# Mutating a minibinder against a Paracoccus DUF2188 protein

The target was the DUF2188 domain-containing protein from Paracoccus.

Target sequence: MADKDRELIIEVCASGTEPAEWLVSGPKYEGEEITGGDVIRSTREAAIDEARHRATWVKKQPVRIEVAAGDGHDAEEWVEDTASS

Starting binder: SSRRERIRDRIEKAKGAENKEELSEELKELIEDVKELIEEVIEDNPQYNGDLAMVQAVQSMAEAGLLEKDEYENFIDALEDLIDELEEVLAA

Computed backbone of the complex, before any changes:
Amino acid sequence: MADKDRELIIEVCASGTEPAEWLVSGPKYEGEEITGGDVIRSTREAAIDEARHRATWVKKQPVRIEVAAGDGHDAEEWVEDTASS
Amino acid sequence: SSRRERIRDRIEKAKGAENKEELSEELKELIEDVKELIEEVIEDNPQYNGDLAMVQAVQSMAEAGLLEKDEYENFIDALEDLIDELEEVLAA
């Protein structure tokens, strides 16, 4: 096990408004304050598709996609395993 | 073509880079090359709209100066793969 393998995170955040907007950010390390590169999608599905596409750009590290409901209420999370393919 | 050779030289230079400053400079130059290639194929190949968005995101992250060495290396490898694909599309 490589002790230098840090997990990167791609976040999908909903605004909670009607109609909802979905912000996609990352890949970034947990706790990093990276600005730039964020995009907005009009549907949750489109934002997740964007996040999955971004995950394919992480070639040498584990990456996961984190889907949240904007203000952190009832956040969803799953791991996209792109490192094994 | 001379563009193909220039891009390959830049990829090799980026893979040999020893520090963040070299990686950042080579990444930014590769980004411009890749955007040019995508723009040549995007009208007939709309599947690359997602890749264009990702290239722009990586450009923004690189310009902010917050990427670590490993992050630069990931993006350079991804750009290389995309370039290989785009060159095949252009050759078709």

All structures and binding effects here were predicted by a model, so experiments might show something different.

## A57N

Binder residue A57, in helix 3, rested against the target's G37. Replacing it with asparagine was predicted to be helpful, and this candidate became the current lead. N57 lay against target G26 and hydrogen-bonded to the backbone of P27, while the binder's F75 and N74 gained contacts with target W57. An amide probably suited this loop because it could bond to exposed backbone, which a methyl group cannot.

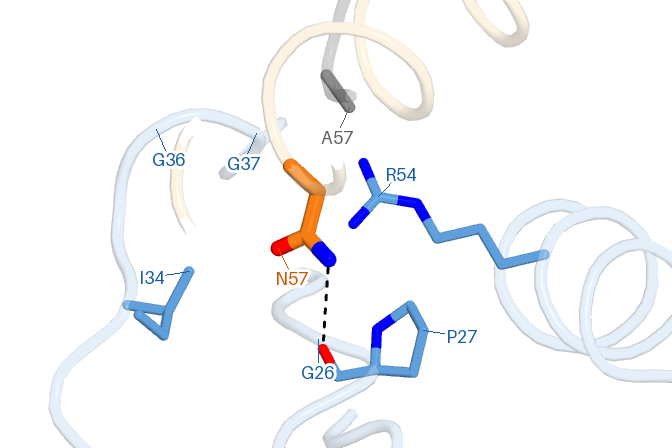
A57N, with the old side chain gray, the new one orange, and target G26, P27 and G37 blue. In every panel, a dashed line is a polar contact in that particular model; the description keeps to bonds found in a majority of the models.

## A53F

In helix 3, A53 only grazed target G37, V39 and R54. The phenylalanine candidate was a far poorer predicted binder than the current lead and was dropped. It had no reliable bound structure, but the ring may have been too large for the available space.

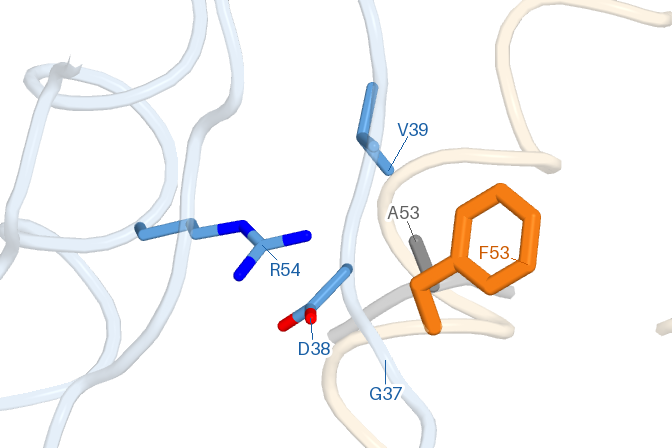
A53F beside target G37, V39 and R54.

## M54W + N57V

M54, also in helix 3, lay against target P27, R54 and W57, while N57 held the bond to P27. The predicted effect was strongly negative, and the binder could not be placed with confidence. Crowding by tryptophan or loss of the amide could have been responsible.

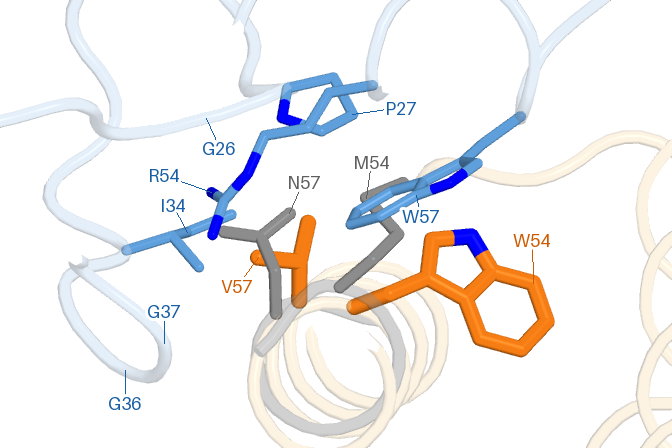
M54W + N57V near target P27, R54 and W57.

## D51F + E68I + L82I

D51 in helix 3 hydrogen-bonded to target H53, the loop residue E68 brushed target D3, and L82 in helix 4 leaned on target W57. Together the mutations were predicted to be very harmful. No dependable complex emerged, and the damage could not be assigned to any one of them.

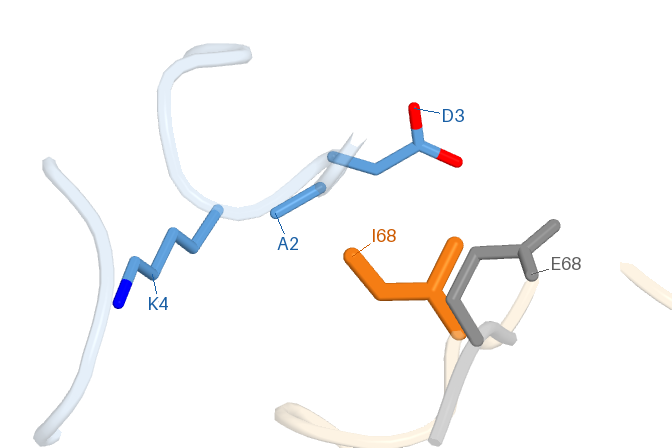
E68I overlaid on the current lead's pose, near target A2, D3 and K4.

## A64K

A64 in helix 3 made marginal contact with target I34. Lysine gave a poorer predicted binder and was not kept. K64 bonded to the backbone of target E33, but a salt bridge between binder E73 and target K60 disappeared, possibly offsetting the gain.

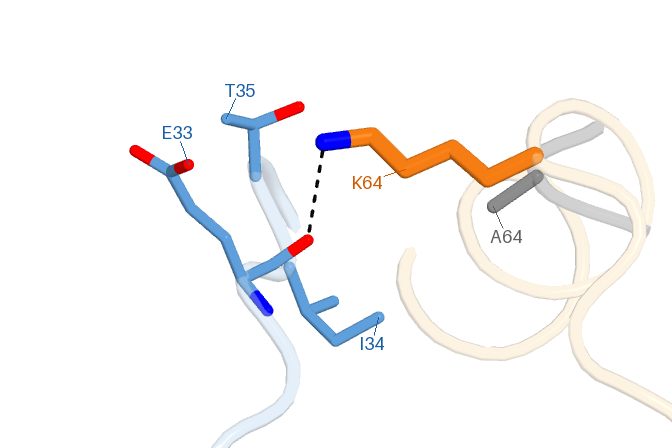
A64K beside target E33, I34 and T35.

## D70F + L79I

In helix 4, D70 scarcely reached target A2 and K60, whereas L79 pressed against target W57. This candidate was a much poorer predicted binder, with no trustworthy placement. The ring may have fitted badly in polar surroundings, or isoleucine's branching may have disturbed packing around the tryptophan.

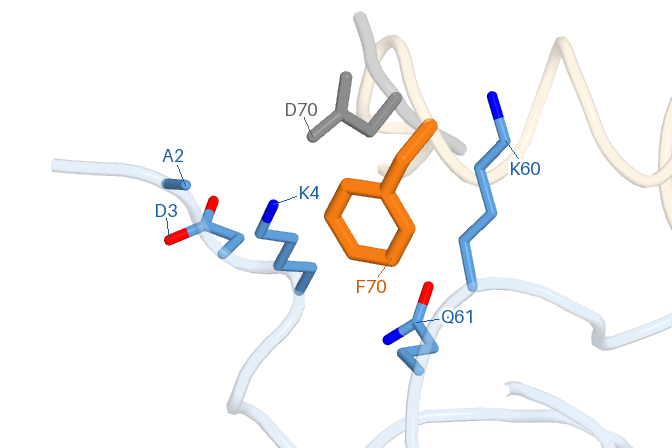
D70F overlaid on the current lead's pose, near target A2, K4 and K60.

## M61I

M61 in helix 3 lightly touched target L8, P27 and I34. Isoleucine alone was predicted to be severely harmful, leaving the binding mode uncertain. This hydrophobic patch probably needed methionine's reach and flexibility, which a shorter chain branched near the backbone lacks.

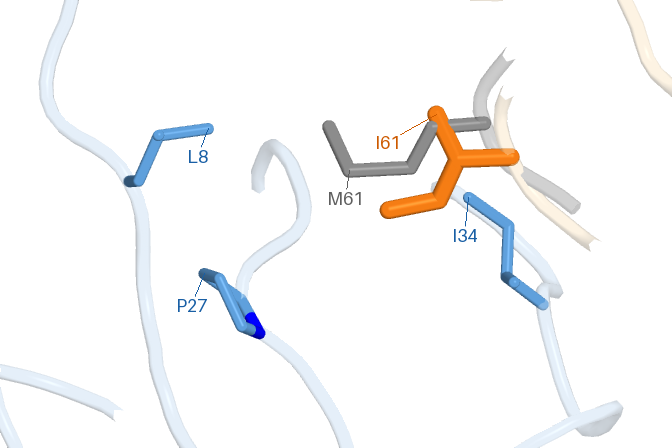
M61I among target L8, P27 and I34.

## D51N

The binder's D51 formed a hydrogen bond with target H53. Swapping its carboxylate for an amide was predicted to be harmless but brought no gain, so aspartate stayed. N51 only skimmed target H53 and W57, suggesting that neither the charge nor that bond was essential.

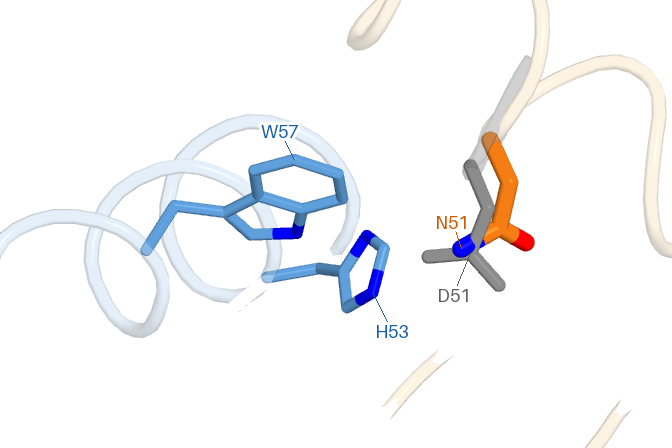
D51N beside target H53 and W57.

## L27F + L66A

L27 in helix 2 had no lasting target contact, while L66, in a loop, rested on target E32 and I34. The predicted effect was positive, and both mutations entered the current lead. F27 stayed off the interface, A66 just grazed target Y29 and E32, and binder E71 lost a hydrogen bond to target Q61. These contacts did not explain the improvement.

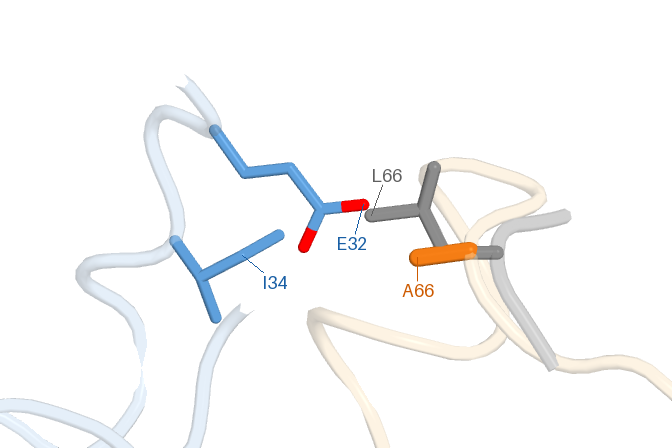
L66A near target E32 and I34.

## G50S + F75Y

G50 in helix 3 hardly touched target E50 and H53, and F75 in helix 4 sat against target W57. The candidate was a better predicted binder and became the current lead. S50 hydrogen-bonded to target E50 and met H53, Y75 kept the tryptophan contact, and binder E71 regained its bond to target Q61. Serine's hydroxyl offered a plausible explanation, although its contribution was not separated from tyrosine's.

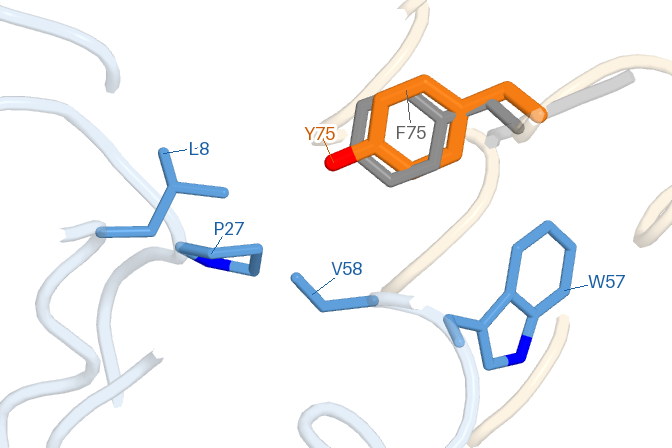
F75Y among target L8, P27, W57 and V58.

## Q56H + E71Y

Q56 in helix 3 brushed target G36 and G37, while E71 in helix 4 hydrogen-bonded to target Y29 and Q61. The pair was predicted to be harmful and was discarded. H56 remained peripheral, and Y71 lay across target K4, L8, Y29 and Q61 without glutamate's bonds. Losing those may have outweighed both the broader packing and new bonds from binder N74.

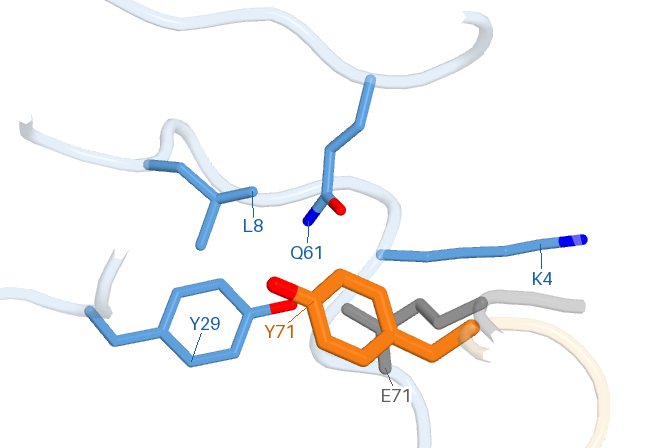
E71Y among target K4, L8, Y29 and Q61.

## Q56K + D77E + A78S

Q56 skimmed target G36 and G37; in helix 4, D77 had no stable partner and A78 touched target W57. This combination was predicted to be helpful, and all three mutations were carried forward. S78 kept the contact with W57 and bonded to its backbone, while binder D51 also settled against that tryptophan. K56 stayed peripheral, and E77 only brushed target K59 and K60. The serine bond was a likely contributor, but was not tested alone.

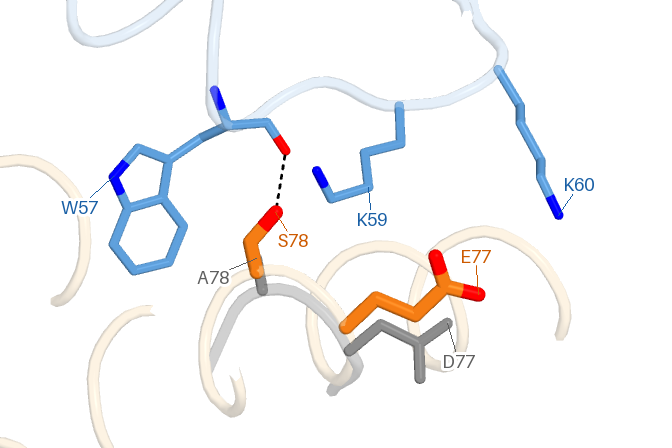
D77E + A78S beside target W57, K59 and K60.

## E12S + L79F

E12 in helix 1 had no persistent target contact, and L79 lay against target W57. The result was a poorer predicted binder. S12 stayed off the interface, F79 still met the tryptophan, and binder D70 gained contact with target K4, so the contacts offered no clear cause.

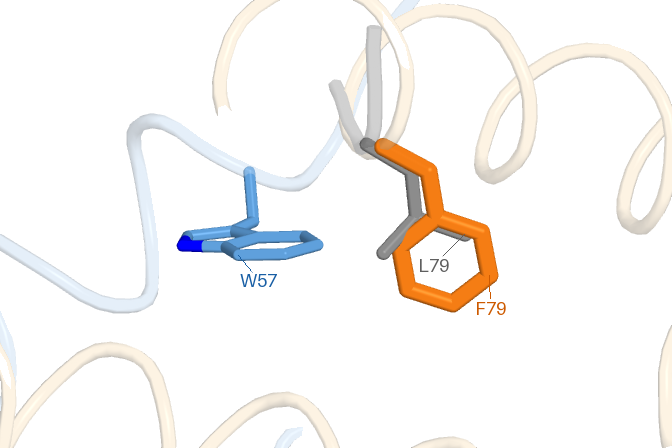
L79F beside target W57.

## E71N + Y75L

E71 bonded to target Y29 and Q61, and Y75 rested on target W57. Shrinking both had a negative predicted effect. N71 retained only the bond to Q61, and L75 scarcely reached W57. Either side chain may have become too short for its partners.

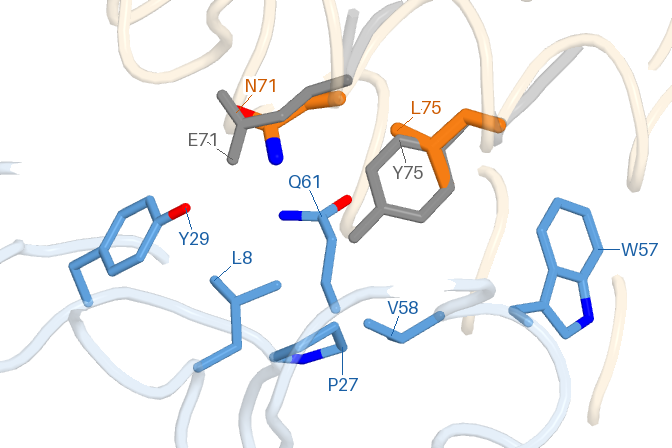
E71N + Y75L near target Y29, W57 and Q61.

## D51Y + M61W

In the current lead, D51 hydrogen-bonded to target H53 and W57, and M61 sat against target I34. Introducing both aromatic residues was predicted to be very harmful, and no credible pose remained. Excess bulk was a possible cause, consistent with the earlier sensitivity of position 61 to shape.

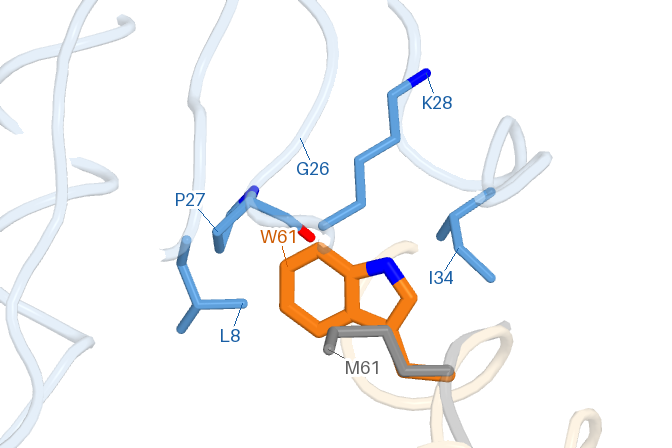
M61W overlaid on the current lead's pose, near target L8, P27 and I34.

## N57Q + E88A

N57 touched target G26 and bonded to the backbone of P27, while E88 in helix 4 had no regular target partner. The predicted effect was neutral, leaving the current lead unchanged. Q57 preserved those contacts and added a bond to the backbone of target G37; A88 remained unengaged. Either amide apparently suited the site.

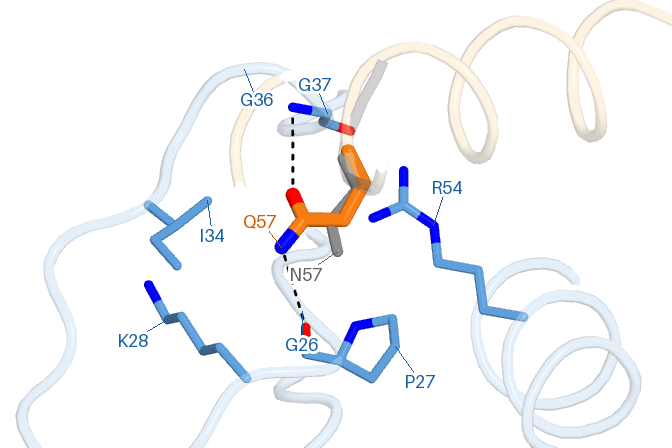
N57Q among target G26, P27 and G37.

## A64K

A64 still only grazed target I34. In this background, lysine was predicted to be harmless, though it was not adopted. K64 again bonded to the backbone of target E33 and now also lay against I34. No salt bridge was lost this time, which may explain the milder outcome.

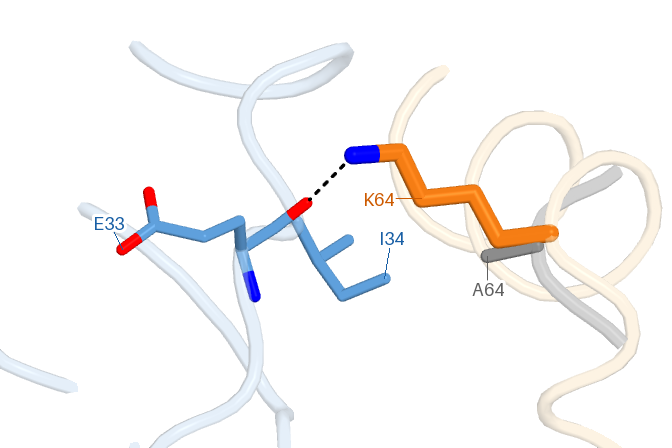
A64K beside target E33 and I34.

## D51E + S60L

D51 bonded to target H53 and W57, and S60 in helix 3 to the backbone of target G36. This candidate was a poorer predicted binder. E51 kept both bonds, but L60 merely rested against target I34 and G36, and binder S50 lost its packing with target H53. Removing the hydroxyl at position 60 may have cost more than hydrophobic contact returned, although E51 could also have contributed.

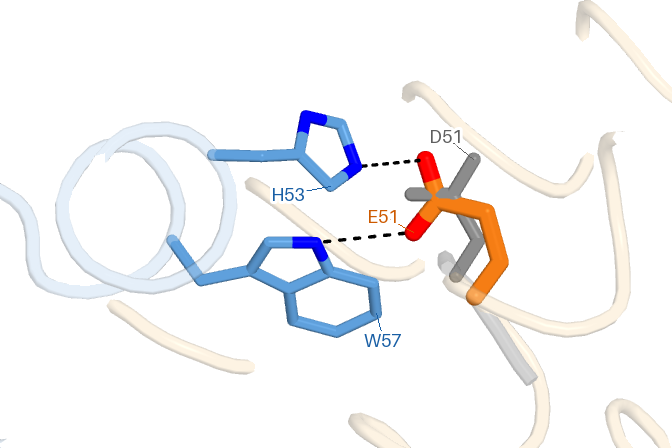
D51E beside target H53 and W57.

## A57N + L27F + L66A + G50S + F75Y + Q56K + D77E + A78S

The best design carried these mutations. It was a far better predicted binder than the starting sequence, with a confidently modelled interface.

Final binder: SSRRERIRDRIEKAKGAENKEELSEEFKELIEDVKELIEEVIEDNPQYNSDLAMVKNVQSMAEAGALEKDEYENYIESLEDLIDELEEVLAA

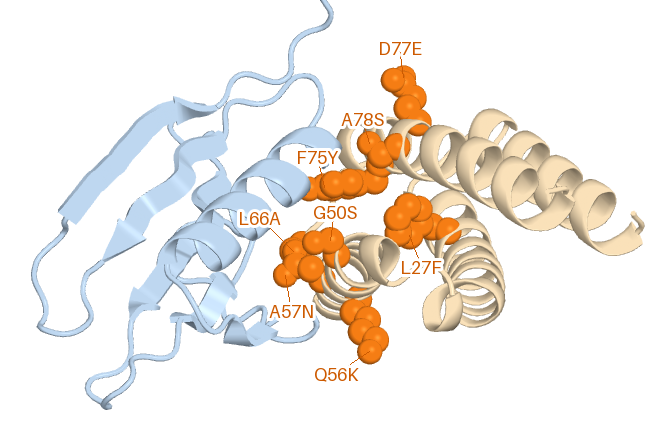
The final complex, with the target pale blue, the binder pale orange and the mutated side chains as orange spheres.

## What this target wants from a binder

The predictions favored an interface built on binder helices 3 and 4 and centered on target W57. Hydrophobic or aromatic side chains at binder M54, V55, Y75, L79 and L82 surrounded that tryptophan, while D51 and the small S78 hydrogen-bonded to it. The flexible M61 covered target I34.

Around this core, the predictions favored polar groups of suitable length: an amide at binder position 57 for the backbone of target P27, serines at 50 and 60 for target E50 and G36, and glutamate at 71 for target Y29 and Q61. Binder N74 and D81 held target K59 through a backbone hydrogen bond and a salt bridge, respectively.

The clearest things to avoid were phenylalanine at binder position 53 and isoleucine at 61, each predicted to be very harmful alone. Combinations that put large rings at 51, 54, 61, 70, 71 or 79, shortened 71 and 75, or removed the hydroxyl at 60 were also disfavored, though their individual effects remained unresolved. Extra contacts alone did not ensure better predicted binding.